User: The target is Minor tail protein Z (GPZ) from Rhodobacterales.

Target sequence: MIELDLDPGQLRRIGAEFGASEQDLRRAFARALSRTARSLRSQARQALRQGLGLRAASVLKARLKLDRLRAQGNRMGAAQLWVGTNDLRADAFKGKPRRGAGGAQVGGHSWPAGFVARGAGSGKVMVFERRGRARLPIEVATEPVHEEMVEILDRQVFAEARQLVMKNFRAEVKTRTIYKVGR

Starting binder: MRYRNDPRLYMARIFLDEEGRLRIPRIRINRPLSPELIRRLREFFLERDDDEDDENNPEFRRFIRELLREVER

Predicted complex (target, then binder):
């Protein structure tokens, strides 16, 4: 993975460009982090939904968690995004479950040992697999997604995260200095 | 060992280091974490007061080493 290092103090140079105080910089960065983190979570939700071919963004609801850390040893705080990359159930993917040649299919995914049936509790049409040659136990079919999620997050979401932070920070500094002064 | 429904993880953190450089490290774990390590990770990152410098905290560094050992098994 290639990350572009910013010149130390680039945030301070933006502040100097607009005549911002140290307190303005602190507040601008805190707001920029918040805006960026929310935007990255939204972008991750959209990119994963589209890239994995998911039926809806709600499939990812429990997998994306955004936290903010107030930093005292760090001065300006931090933000973080957690993404659960556990296997996805076949019914997470867009498409009608279908019996295919030698198994079951949903969208572009196949389970050679899979079959389509209604879930006993839910009544929904789902894909199941048998473990081995016995008729039981039966389990819900799943698809490993970690490596594909990592690729999408690295290439489509976090590749531009640095630039988004800087864009939002610059905008927040302008709001606190130029636009407020010129009312 | 089978970890159906065990979490696997991608995490990104955005912060400024002591030199004012914007850092965006990522952690990518494609192995189930033990429930103990997941709980400790959540407690360390999600419920911590922001009174400490995480990079120099010995407890934090030990936690990260334990997490990496778990992943490398």

Expert: All structures and binding outcomes here are computed predictions, not measurements.

User: Is A12L+R13L worth pursuing for binding?

Expert: No, it is predicted to bind worse. In the binder's first strand, L12 keeps alanine's contacts with target L81 and F158, while L13 retains target Q80 but loses A78. The pose also shifts, and neither change is tested alone. The starting binder remains the working design.

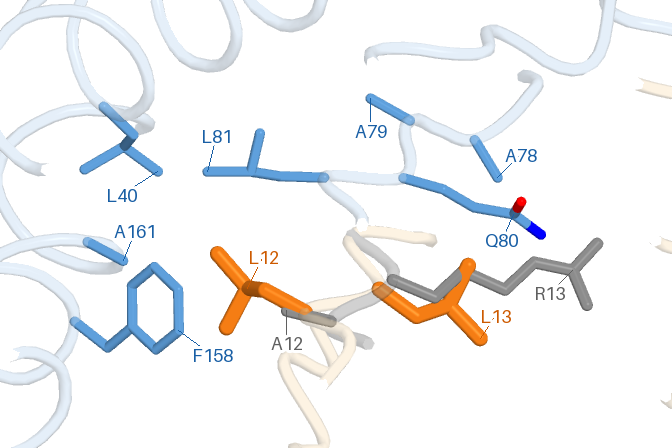
A12L and R13L near target A78, Q80, L81 and F158, with old side chains gray, new ones orange and target residues blue. Dashes in these pictures mark polar contacts in a single prediction; some don't hold up in repeat predictions, and the text doesn't count them.

User: If N5L+I14V+F15W were the only difference, would binding stay the same?

Expert: No, predicted binding falls sharply. The binder's loop residue L5 now rests against target N86, and first-strand W15 meets target A78 as phenylalanine does. The shorter V14 keeps target L33 but misses V165. Poorer hydrophobic filling may contribute, though the whole pose moves.

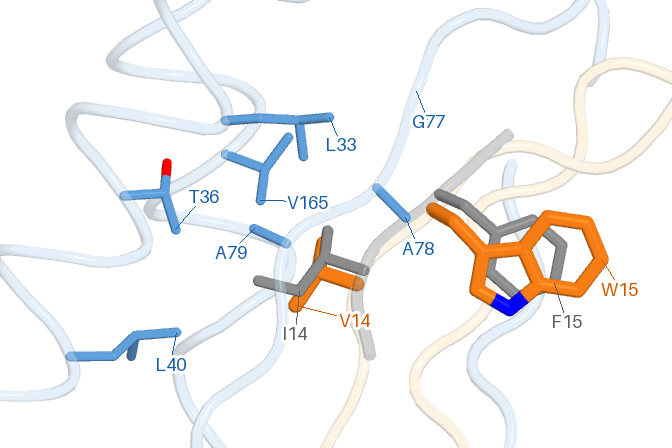
I14V and F15W near target L33, A78, A79 and V165.

User: Is binding lower or higher after D6E+I14W+N30G?

Expert: Far lower in the prediction, with no reliable placement of the binder, so new contacts cannot be read. Tryptophan may be too bulky where binder I14 meets target L33 and V165. Glycine could also loosen the binder's third strand, where N30 hydrogen-bonds to target E147.

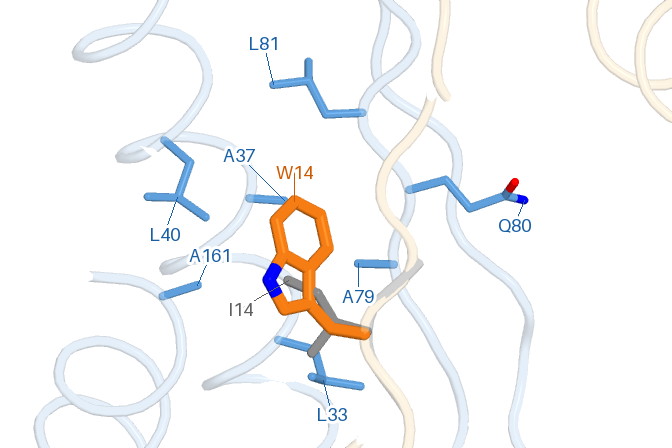
I14W near target L33, L40 and A79.

User: Which binds more tightly, R13M+P25V+F44Y or the working design?

Expert: The working design, by prediction. Binder M13 preserves the contacts with target A78 and Q80, loop residue V25 grazes target M1 and I2, and helical Y44 gains a hydrogen bond involving the backbone with target K65. The pose shifts and binder L22 loses its packing against target R162, but no clear cause emerges.

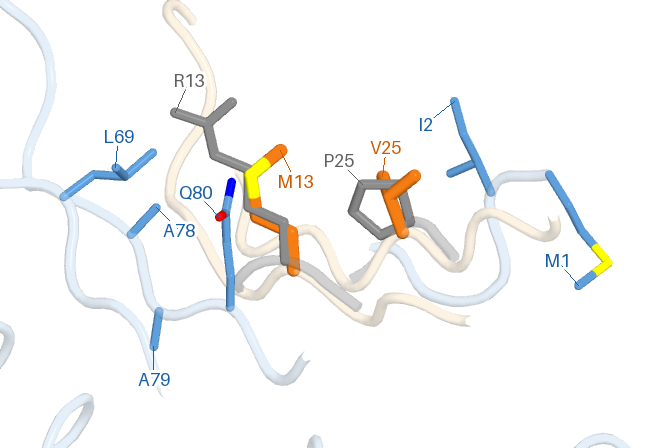
R13M and P25V near target M1, I2, A78 and Q80.

User: Give a verdict on D6Y+I24V+N30I: tighter, looser or the same?

Expert: Tighter, as modelled, and it becomes the working design. Binder Y6 only brushes target N86, like the aspartate, and loop residue V24 keeps target A161 and R162. Binder I30 stays against target H146 but cannot hydrogen-bond to E147. In the shifted pose, binder R28 switches its salt bridge from target D154 to E147, and binder R26 gains target F158. No single change can take the credit.

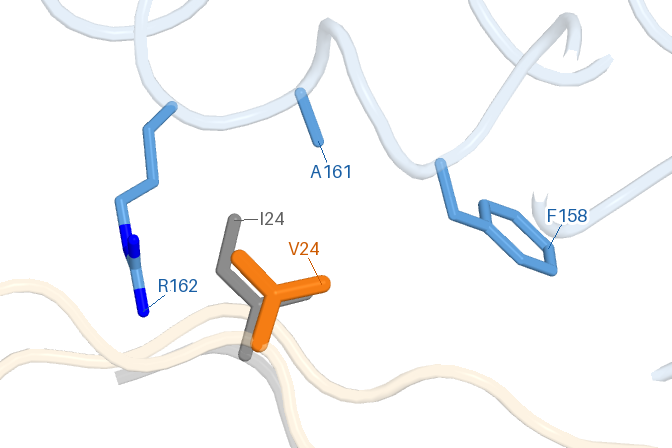
I24V near target F158, A161 and R162.

User: Does P7A enhance binding?

Expert: Yes, predicted binding improves, and P7A joins the working design. Both residues only skim target N86, so direct contact does not explain it. Alanine restores a backbone NH and frees the backbone angles, which may suit this early part of the binder's first strand. Farther away, binder F60 gains packing against target W82.

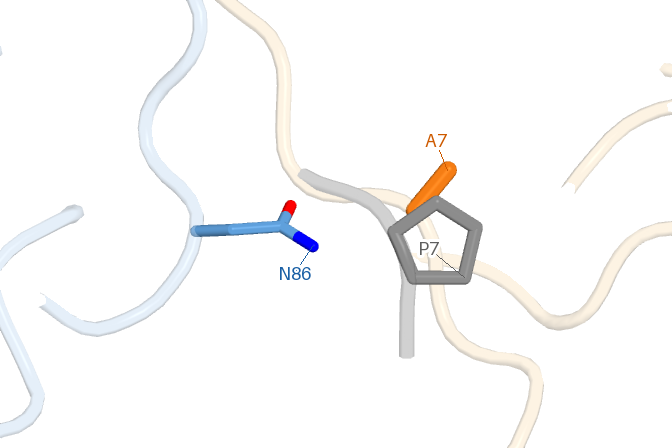
P7A beside target N86.

User: Is D54E worth pursuing?

Expert: Not for binding, which is predicted to be about unchanged. Either acid in this binder loop hardly reaches target L66, so the extra length seems to offer little. The working design stays.

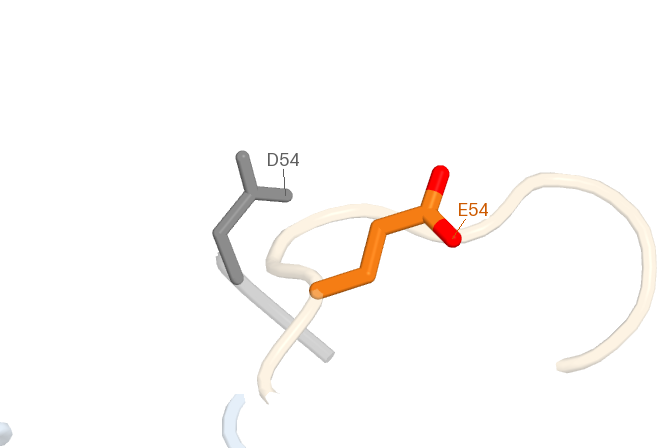
D54E, with no target residue close enough to draw.

User: With only L46M+D53V+L68M changed, would binding stay the same?

Expert: Yes, roughly, in the model. Binder V53 trades a loop contact with target K65 for backbone pairing with L66 and packing against D67. In the binder's helices, M46 loses target N86 and M68 retains little contact with target W82. Gains and losses may cancel, and nothing is carried forward.

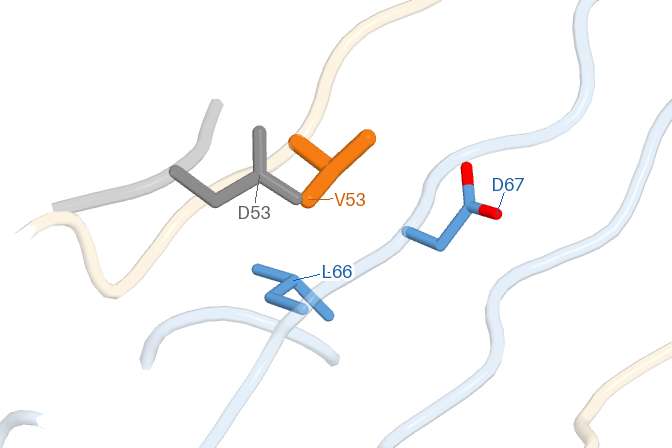
D53V near target L66 and D67, with the old binder laid onto the new pose.

User: Is binding lower or higher after Y10D?

Expert: Much lower, the prediction says. The binder's first-strand Y10 lies against target V150, L153, D154 and F158 and hydrogen-bonds to D154. Aspartate keeps only V150 and the backbone pairing with target V83. It probably leaves a hydrophobic patch uncovered while bringing negative charge near D154.

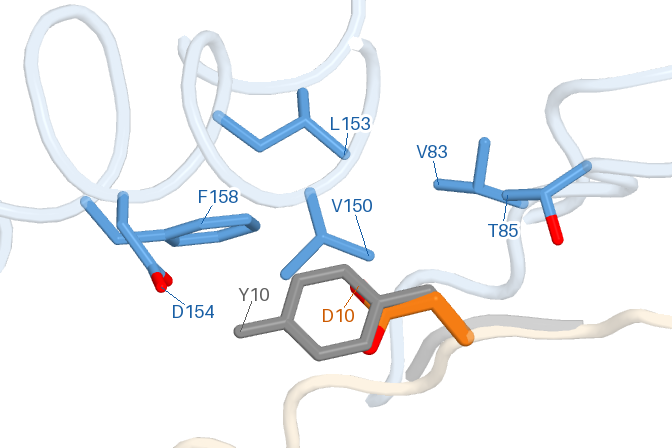
Y10D near target V83, V150, L153, D154 and F158.

User: Which binds more tightly, Y6F or the working design?

Expert: Neither; their predicted binding looks equivalent. Both rings make only glancing contact with target N86, suggesting that the hydroxyl matters little. The binder keeps Y6.

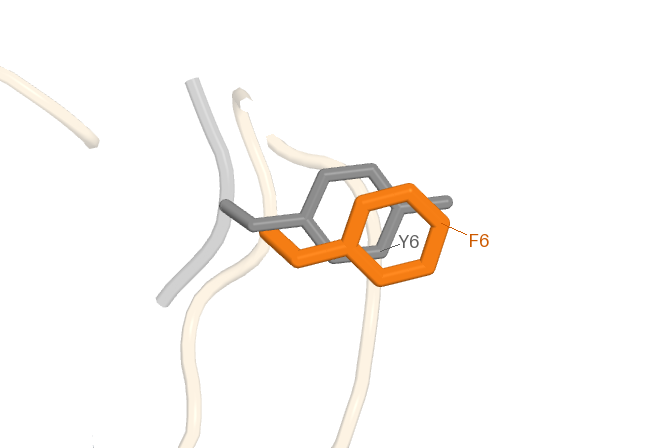
Y6F, with no target residue near enough to show.

User: What is the verdict on F45L: tighter, looser or the same?

Expert: About the same, as computed. From the binder's first helix, F45 touches target R63, K65, W82 and G84, whereas leucine keeps only W82. A smaller hydrophobic group apparently suffices, though F45 stays.

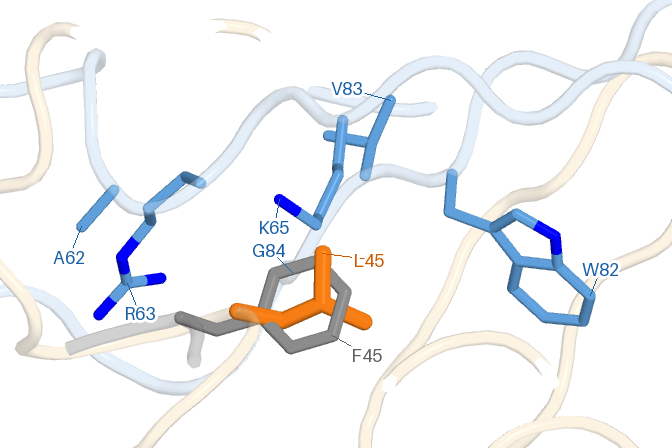
F45L near target R63, K65, W82 and G84.

User: Does E18L+E19R+R61A enhance binding?

Expert: No, predicted binding is essentially unaltered. Binder loop residues 18 and 19 remain peripheral. In its second helix, A61 gives up arginine's salt bridge with target D67 and hydrogen bond to the target R68 backbone. Those links seem dispensable in this combination, which is not adopted.

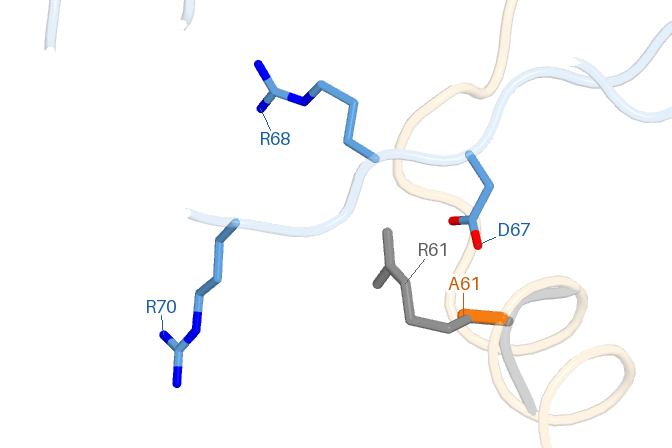
R61A near target D67, R68 and R70.

User: Is I14L+V24I+E52D worth pursuing?

Expert: Not for binding; the prediction is about level. Binder L14 keeps target L33 and adds L40, while I24 adds target R162 and E3. The shorter loop residue D52 loses its salt bridge with target R45. The extra contacts bring no net benefit, so the working design stands.

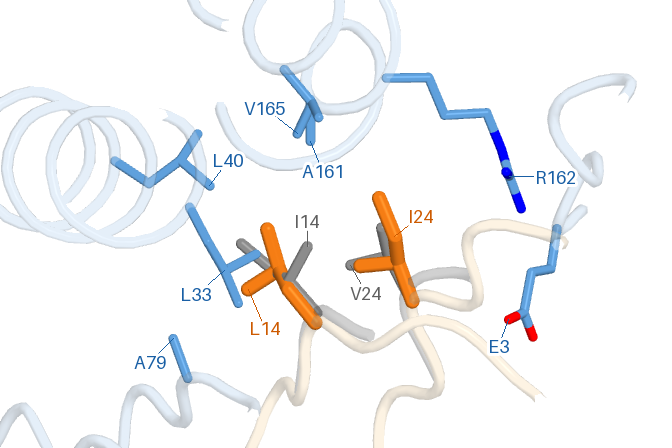
I14L and V24I near target E3, L33, L40, A161 and R162.

User: If A12Y+F45M+R61W were the only difference, would binding hold?

Expert: No, it is expected to drop steeply. Binder Y12 reaches target V83, L153 and D154, while binder Y10 loses L153 and binder R8 and L9 lose contacts with target T85. This suggests crowding along the strand. However, binder M45 also loses target G84, and W61 replaces the salt bridge to target D67 with packing, so the cause is uncertain.

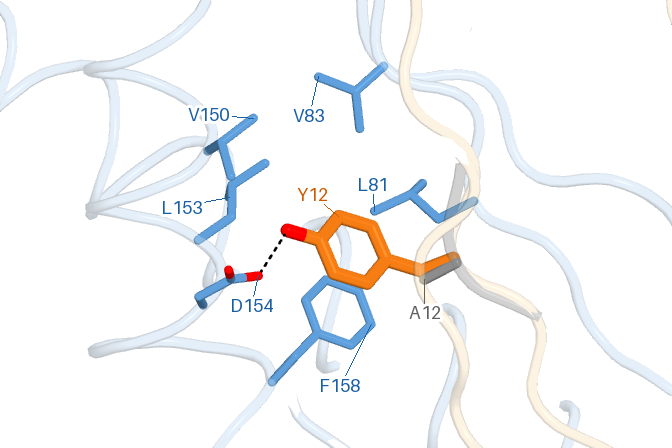
A12Y near target V83, L153, D154 and F158.

User: Is binding lower or higher after R8S+F45W+R61Y?

Expert: Far lower, as modelled. In the first strand, binder S8 gains side-chain hydrogen bonds to target T85 and H146 but loses arginine's packing against T85 and backbone pairing with N86. Binder W45 adds target V83, and Y61 lies against target D67 and L69 without a salt bridge. Weaker strand pairing or excess bulk could be responsible.

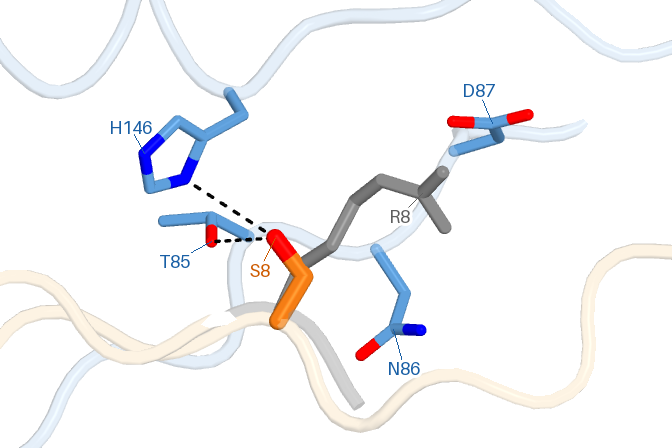
R8S near target T85, N86 and H146.

User: Which design is best overall?

Expert: The one carrying D6Y+P7A+I24V+N30I, which has a confidently modelled interface and is predicted to bind far better than the start.

Its sequence: MRYRNYARLYMARIFLDEEGRLRVPRIRIIRPLSPELIRRLREFFLERDDDEDDENNPEFRRFIRELLREVER

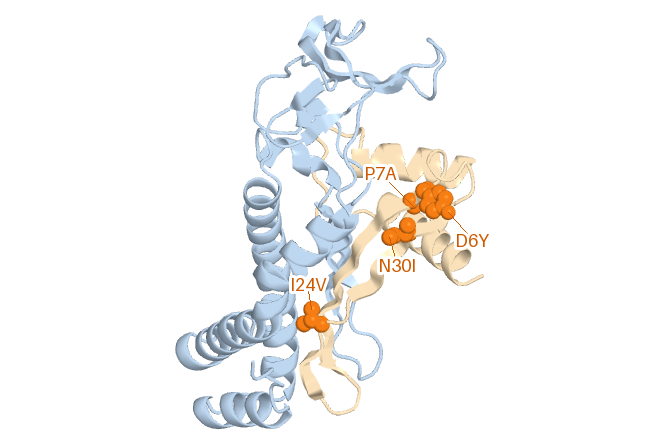
The final complex, with the target pale blue, the binder pale orange and side chains differing from the start as orange spheres.

User: What does this target want from a binder?

Expert: The predictions favor a strand whose binder residues 8, 10, 12 and 14 pair with the target backbone at T85, V83, L81 and A79. The clearest side-chain preference is binder Y10, covering target V150, L153 and F158 and hydrogen-bonding to D154. Alanine beats proline at binder 7. Grouped changes tentatively favor arginine at 8, a small residue at 12, and isoleucine or leucine at 14.

Around that strand, the best model places hydrophobic binder L16 and L22 against target F29, and L9, M11, F45 and F60 against target W82. Binder R26 and R28 pair with target D154 and E147. It also carries an aromatic at 6, valine at 24 and isoleucine at 30, which improve the prediction as a group.

The predictions argue against aspartate at binder 10 and, less certainly, against bulky residues at 12 or 14 and aromatics at 61, all tried only in combinations. They show no net reward for the loop changes tried at 52 to 54.